The starting design is a 121-residue nanobody modelled against a DUF2255 family protein from Agrococcus, or possibly one domain of it.

Target sequence: MTWQPDELAAVHGAKELEIITSRADGSLRKPVPIWHAAVDGELYVRSAYGPDSAWYRRTADAAFAHIKAGGVSADVTAEHLDEDDTVHDAIDAAMREKYGAWPESLATIVSPESRRVTLRLTPGI

Starting nanobody: EVQLVESGGGLVQPGGSLRLSCAASGRGFEDYDVGWFRQAPGKGRELVASIEADDDETYYPDSVEGRFTISRDNAKRMVYLQMNSLRAEDTAVYYCAALNEYDPYRPPYYWGQGTQVTVSS

Computed backbone of the complex, before any changes:
Amino acid sequence: MTWQPDELAAVHGAKELEIITSRADGSLRKPVPIWHAAVDGELYVRSAYGPDSAWYRRTADAAFAHIKAGGVSADVTAEHLDEDDTVHDAIDAAMREKYGAWPESLATIVSPESRRVTLRLTPGI
Amino acid sequence: EVQLVESGGGLVQPGGSLRLSCAASGRGFEDYDVGWFRQAPGKGRELVASIEADDDETYYPDSVEGRFTISRDNAKRMVYLQMNSLRAEDTAVYYCAALNEYDPYRPPYYWGQGTQVTVSS
Repeated sequence: MTWQPDELAAVHGAKELEIITSRADGSLRKPVPIWHAAVDGELYVRSAYGPDSAWYRRTADAAFAHIKAGGVSADVTAEHLDEDDTVHDAIDAAMREKYGAWPESLATIVSPESRRVTLRLTPGI
Repeated sequence: EVQLVESGGGLVQPGGSLRLSCAASGRGFEDYDVGWFRQAPGKGRELVASIEADDDETYYPDSVEGRFTISRDNAKRMVYLQMNSLRAEDTAVYYCAALNEYDPYRPPYYWGQGTQVTVSS
């Protein structure tokens, strides 16, 4: 499935994206506010805490999460983006444009290390 | 701001046990996930245990699972790492770190100064 353009614009325009994973019994975990950016019709998120972040580990392992951003709620599949993917330069630029007011957190999210913990989020159905 | 001080390191024989302590000060400690990391000479820091603030859910990498146990006592503002069945490769400086996954606008980690663990015959 691909994002509808108006839907993705609303998601990108939100300051934060809430990512929500499920427990084994199906109950939802507390939403985690994270940074995100849309590039060329795709939605990307990165872990500021690296691969050891709980939301990242759970989302990457399940290849699935629920998200809320900009009035949009969606179930998404999560695909790991190869750290050598050329789109990372555009993701960095989008993050700098979006989050430039917070330079310490921005430096983490656009670091070379963050490329190894980048997920592409795609609508489920 | 959270400040962390580790203690409990020392010299132990292979197969032995140690319990590390991390004393926290500063407001909001109970809202932070806490992790224990270790750094051997010439290597980067690696996570060996974490405990979530929300529900005390724990995580361990394969290298220590079954041997290490993290726990926290918010009333005492303490986090502990029980290390059992220690091996020479567990020799490292051990750090506790506070992680706030619920505030993406702040730097992600506050670190302690570390405590040395040496596993040697």

Every structure here, and the effect of every edit, comes from computation rather than measurement. Residues are numbered sequentially along each chain, not by an antibody scheme.

The nanobody binds in the model mainly through two loops. In CDR2, Glu52, Asp55 and Glu57 form salt bridges with a basic patch made of the target's Arg23, Arg29 and Arg58. CDR3 runs past the target's Tyr49 and reaches its Pro33, Trp35 and Trp102. Framework Leu47 rests against the target's Asp52. Each variant is built on, and compared with, the best design so far, called the reference.

What happens with p.Leu99Phe, at the start of CDR3?

Prediction: The variant comes out ahead and becomes the reference. Leu99 only grazes the target's Tyr49, whereas phenylalanine packs against it. The broad aromatic ring probably fills this space better, and the gain comes despite the loss of a salt bridge between binder Asp55 and target Arg29.

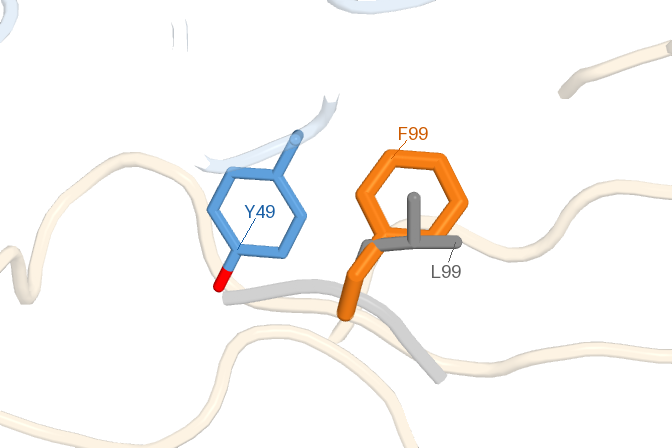
Close-up of p.Leu99Phe beside target Tyr49, with the old side chain in gray, the new one in orange and target residues in blue. These views use one predicted model apiece and draw its polar contacts as dashes; the text goes by what most predictions agree on, which may be fewer bonds.

How does p.Pro104Gly, in the middle of CDR3, fare?

Prediction: The modelled interface deteriorates. Proline lies against the target's Pro33 and Trp35, while glycine keeps just a slight touch on Pro33. Contacts shift elsewhere too, and binder Phe99 no longer packs against target Tyr49. Removing the ring probably costs nonpolar contact and may loosen the loop.

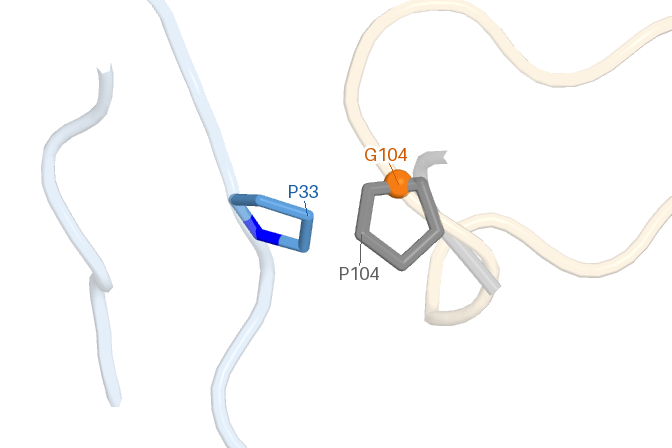
The p.Pro104Gly edit near target Pro33, with the old binder laid onto the new pose.

What does p.Tyr105Asp do at the neighbouring position?

Prediction: The effect is strongly negative. Tyr105 hydrogen-bonds to the target's Glu16 and packs against that residue, Trp35 and Trp102. The variant cannot be placed reliably, so its contacts are unknown. Plausibly, a short acid cannot cover the tryptophans and is repelled by Glu16.

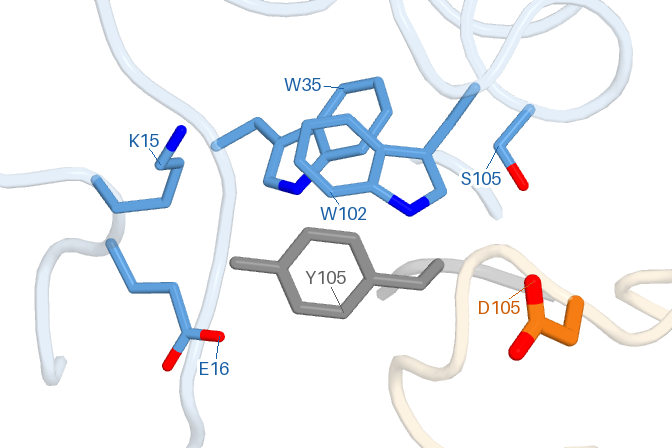
The p.Tyr105Asp variant laid onto the earlier design's pose, with target Lys15, Glu16, Trp35, Trp102 and Ser105.

And p.Tyr109Met, toward the end of CDR3?

Prediction: The variant is about level with the reference, which stays. Tyr109 packs against the target's Tyr49 and hydrogen-bonds to its backbone. Methionine keeps the packing but loses that bond, and binder Pro108 loses its own backbone bond to Tyr49. Nonpolar contact appears to be enough here.

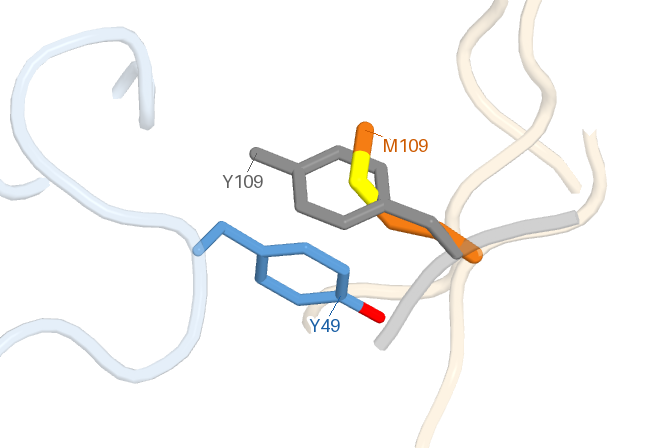
Close-up of p.Tyr109Met with target Tyr49.

What follows from p.Asn100Asp, also in CDR3?

Prediction: This variant comes out behind. Asparagine and aspartate make the same backbone hydrogen bond to the target's Tyr49, so the contacts do not explain the result. The added negative charge may be unwelcome here.

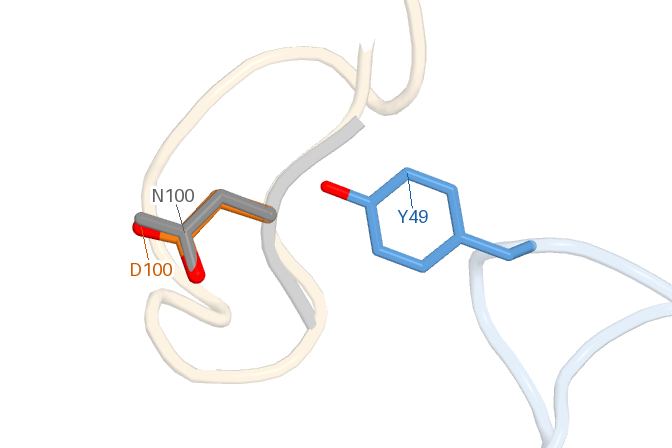
Close-up of p.Asn100Asp with target Tyr49.

How does the CDR2 edit p.Tyr59Glu turn out?

Prediction: The modelled interface deteriorates sharply. Tyr59 packs against Arg57 in a target helix, and glutamate replaces this with salt bridges to the target's Arg57 and Arg58. Binder Pro108 also loses its backbone bond to target Tyr49. Although the charges match, exposed ion pairs compete with water and may be a poor substitute for a ring lying against arginine.

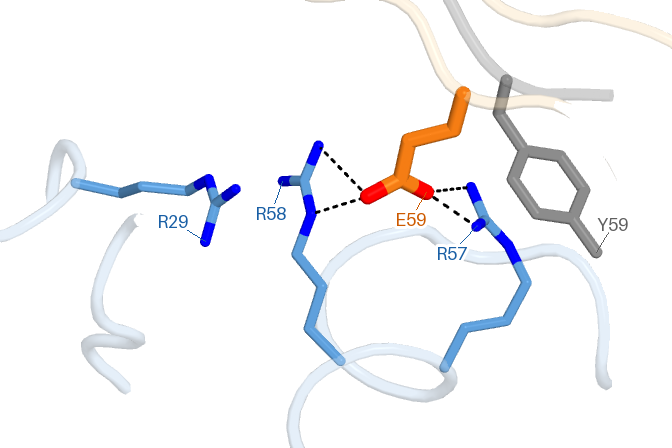
The p.Tyr59Glu edit among target Arg29, Arg57 and Arg58.

What about p.Tyr109His in CDR3?

Prediction: The effect is negative. Histidine still packs against the target's Tyr49, but the hydrogen bonds from binder positions 108 and 109 to that residue disappear. Methionine loses the same bonds at no evident cost, so the contacts do not separate the two. Histidine's greater polarity may make it a poorer packing partner.

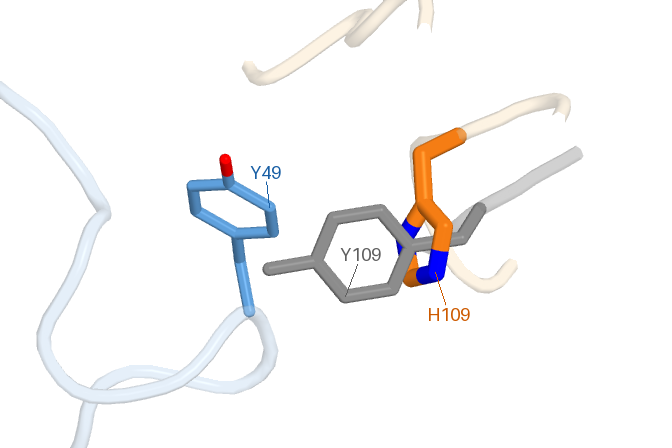
Close-up of p.Tyr109His with target Tyr49.

What is the effect of p.Pro108Arg, one position earlier?

Prediction: The modelled interface improves, and this variant is the new reference, carrying Phe99 and Arg108. Arginine gives up proline's packing on the target's Tyr49, keeps the backbone bond to it and forms a salt bridge with target Glu104. Binder Pro107 settles against the target's Ala48, Tyr49 and Ser105, while binder Tyr105 and Arg106 lose backbone bonds to Ser105. The loop's rearrangement may matter more than the new charge.

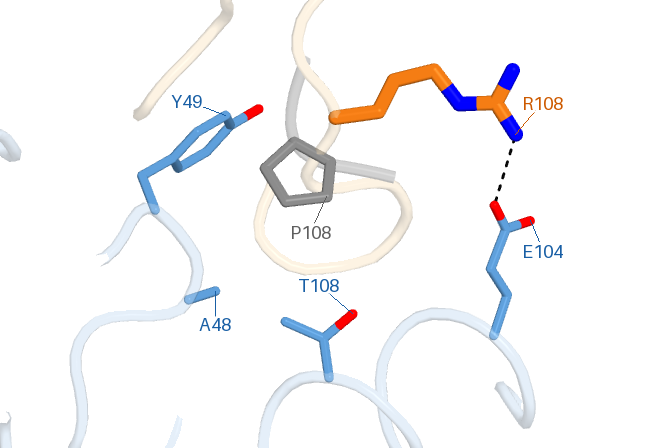
The p.Pro108Arg edit with target Ala48, Tyr49, Glu104 and Thr108.

Where does p.Arg108Val leave the design?

Prediction: The outcome is essentially unchanged, and Arg108 stays. Valine loses both the salt bridge to target Glu104 and the backbone bond to target Tyr49, which it merely brushes. Binder Glu101 gains packing on target Ala54. The salt bridge therefore seems dispensable.

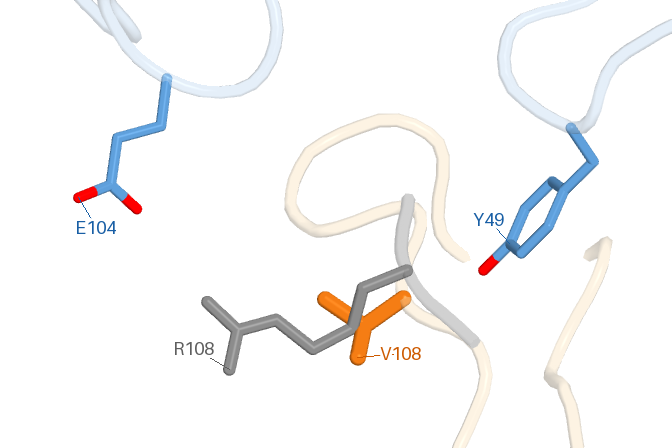
Close-up of p.Arg108Val with target Tyr49 and Glu104.

And p.Arg108Trp at the same site?

Prediction: This variant also draws level, leaving the reference as it is. Tryptophan makes only glancing contact with the target's Tyr49 and Glu104, without arginine's bonds. Since three very different side chains do about equally well, the earlier gain probably comes from removing proline's constraint on the backbone.

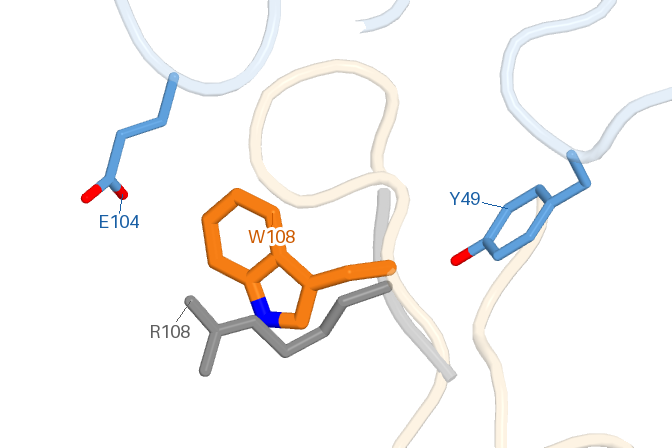
Close-up of p.Arg108Trp with target Tyr49 and Glu104.

How does p.Pro104His compare, back in the middle of CDR3?

Prediction: The effect is neutral, and proline is retained. Histidine preserves the packing on the target's Pro33 and Trp35 and adds hydrogen bonds to its Glu16, Trp35 and the backbone of Pro33. Unlike glycine, it offers a ring to this surface. The extra bonds bring no net gain, perhaps because polar groups must shed water to form them.

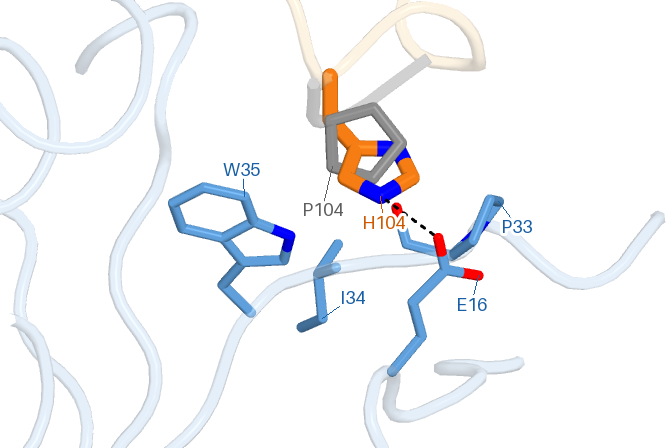
The p.Pro104His edit with target Glu16, Pro33, Ile34 and Trp35.

What comes of p.Tyr105Gly next door?

Prediction: The variant falls far behind. Tyrosine's packing on the target's Lys15, Glu16, Trp35 and Trp102 vanishes, along with its hydrogen bond to Glu16, and glycine makes only a backbone bond to target Ser105. Binder Arg108 also loses its salt bridge. As glycine adds no charge, the missing tyrosine side chain seems sufficient to cause a large drop.

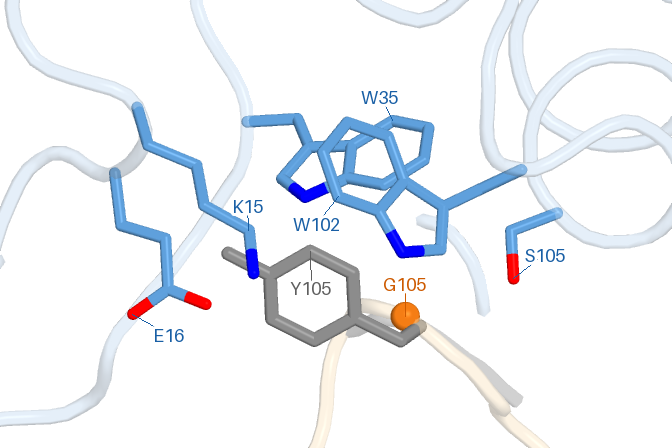
The p.Tyr105Gly edit with target Lys15, Glu16, Trp35, Trp102 and Ser105.

What does p.Tyr102Arg do in CDR3?

Prediction: The effect is positive, and Arg102 joins Phe99 and Arg108 in the reference. Tyrosine packs against the target's Lys30, Val32 and Pro33, whereas arginine only skims Val32 and Pro33, so its own contacts do not account for the gain. Its neighbours may: binder Glu101 now packs on target Ala54 and bonds to the backbone of target Trp55. Binder Asp103 gains a backbone bond to target Tyr49 as Arg108 loses one. The tyrosine may have been keeping the loop from seating this way.

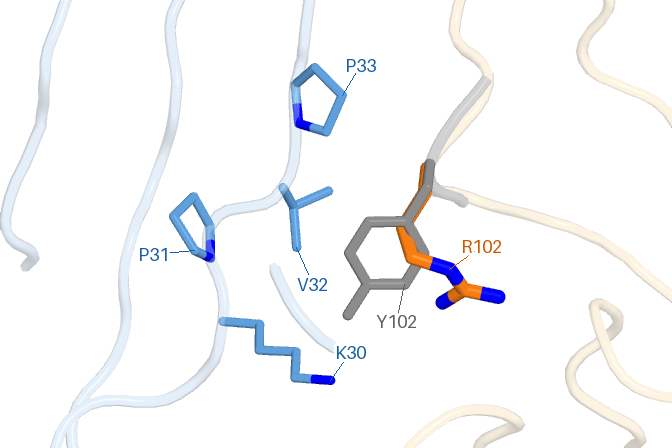
The p.Tyr102Arg edit beside target Lys30, Pro31, Val32 and Pro33.

How does p.Tyr105Arg fare?

Prediction: It comes out behind. Arginine forms a salt bridge with the target's Glu16 and packs on its Trp102, but lacks tyrosine's packing on Lys15, Glu16 and Trp35. Binder Glu101 and Asp103 also lose the contacts they have just gained. A complementary charge apparently cannot replace the broad aromatic surface.

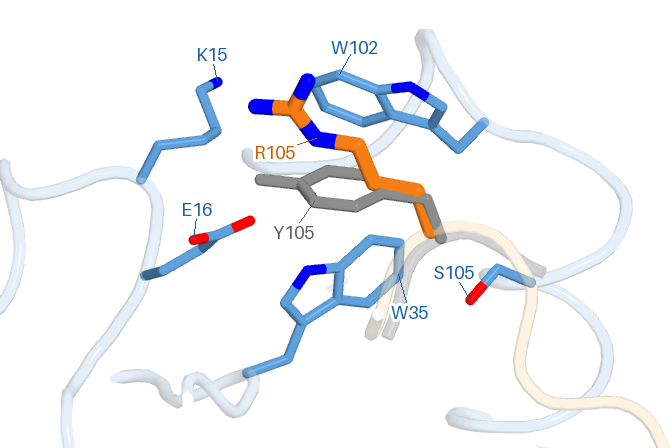
The p.Tyr105Arg edit with target Lys15, Glu16, Trp35, Trp102 and Ser105.

What happens with p.Pro104Asn?

Prediction: The modelled interface deteriorates. Asparagine hydrogen-bonds to the target's Glu16 and the backbone of Pro33, and packs on Ile34 and Trp35. However, proline's packing on Pro33 is gone, and binder Tyr105 loses its own bond to Glu16. Proline and histidine both pack on Pro33 while glycine and asparagine do not, which suggests that a ring in this spot matters.

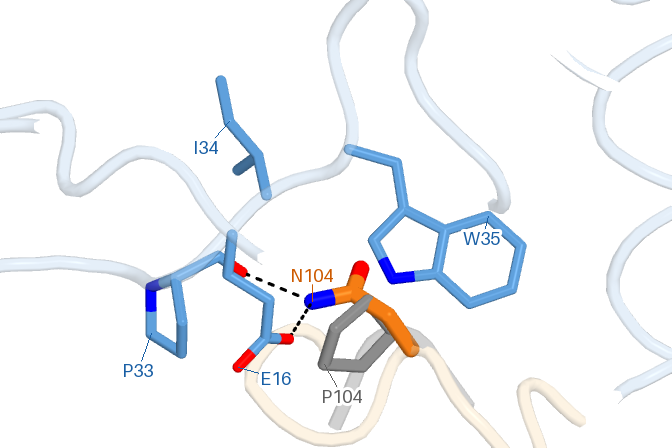
The p.Pro104Asn edit with target Glu16, Pro33, Ile34 and Trp35.

What about p.Arg106Leu, further along CDR3?

Prediction: The effect is negative. In the reference, Arg106 makes a backbone hydrogen bond to the target's Tyr49, whereas leucine sits only loosely by the target's Tyr49, Glu104 and Ser105. Binder Glu101, Asp103 and Pro107 each lose contact as well, though Arg102 and Arg108 gain some. Leucine has the same backbone groups as arginine, so the cause is probably a shift in how the loop lies.

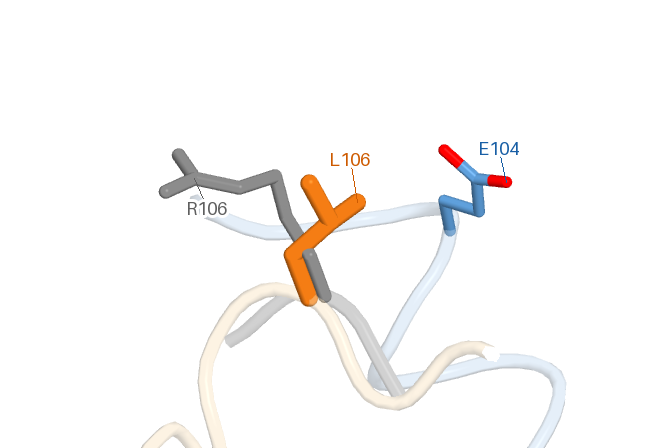
Close-up of p.Arg106Leu with target Glu104.

And how does p.Tyr105His turn out?

Prediction: The variant comes out behind. Histidine hydrogen-bonds to the target's Glu16 and Trp102 and packs on Trp102, but does not reproduce tyrosine's packing on Lys15, Glu16 and Trp35. Binder Glu101 and Arg106 lose their bonds to target Trp55 and Tyr49, respectively. The smaller ring seems to fill only part of the site, though, like arginine, it costs less than glycine or aspartate.

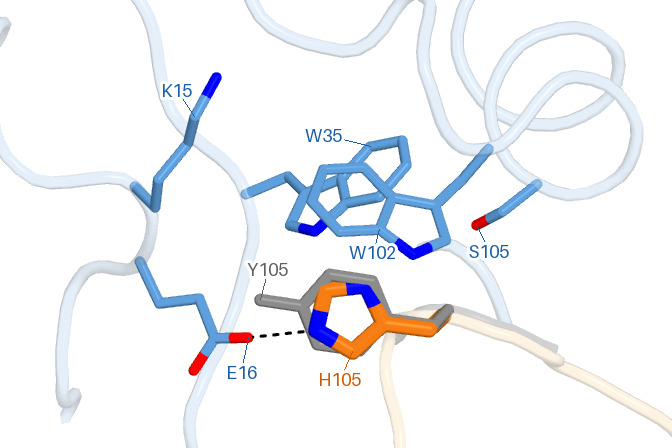
The p.Tyr105His edit with target Lys15, Glu16, Trp35, Trp102 and Ser105.

The best design overall carries p.Leu99Phe, p.Tyr102Arg and p.Pro108Arg. It comes out far ahead of the starting nanobody in the prediction, and its interface is modelled with confidence.

Final nanobody: EVQLVESGGGLVQPGGSLRLSCAASGRGFEDYDVGWFRQAPGKGRELVASIEADDDETYYPDSVEGRFTISRDNAKRMVYLQMNSLRAEDTAVYYCAAFNERDPYRPRYYWGQGTQVTVSS

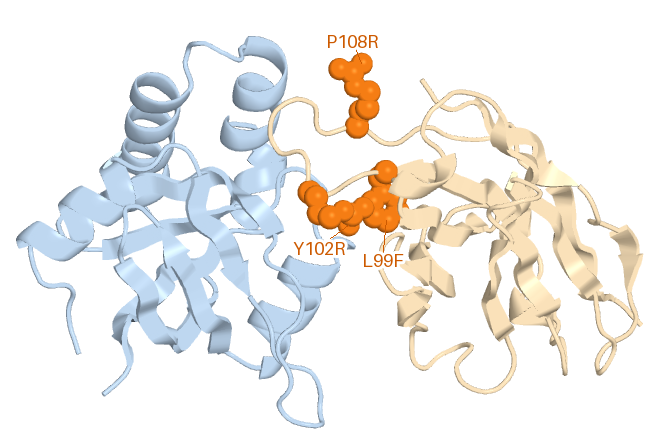
The whole final complex, with the target in pale blue, the binder in pale orange and the side chains that differ from the start as orange spheres.

For this target, the predictions favor well-packed rings at a few binder positions. Tyr105 is the clearest case, covering the target's Trp35 and Trp102 while bonding to Glu16, and no replacement tried matches it. Position 104 suits proline or histidine against target Pro33 and Trp35. Around target Tyr49, the preference is for phenylalanine at 99 and tyrosine or methionine at 109. In CDR2, Tyr59 belongs against target Arg57, alongside the acidic residues that pair with the basic patch, although those acids are untested.

The predictions also favor a CDR3 that can settle its backbone against target Tyr49 and bring Glu101 up to the target's Ser53, Ala54 and Trp55. That goes with asparagine at 100, arginine at 102 and 106, and arginine, valine or tryptophan rather than proline at 108. The choices to avoid are acids at 59, 100 and 105, glycine at 104 or 105, asparagine at 104, leucine at 106 and histidine at 109. Above all, trading a packed tyrosine at 59 or 105 for a salt bridge weakens the modelled interface.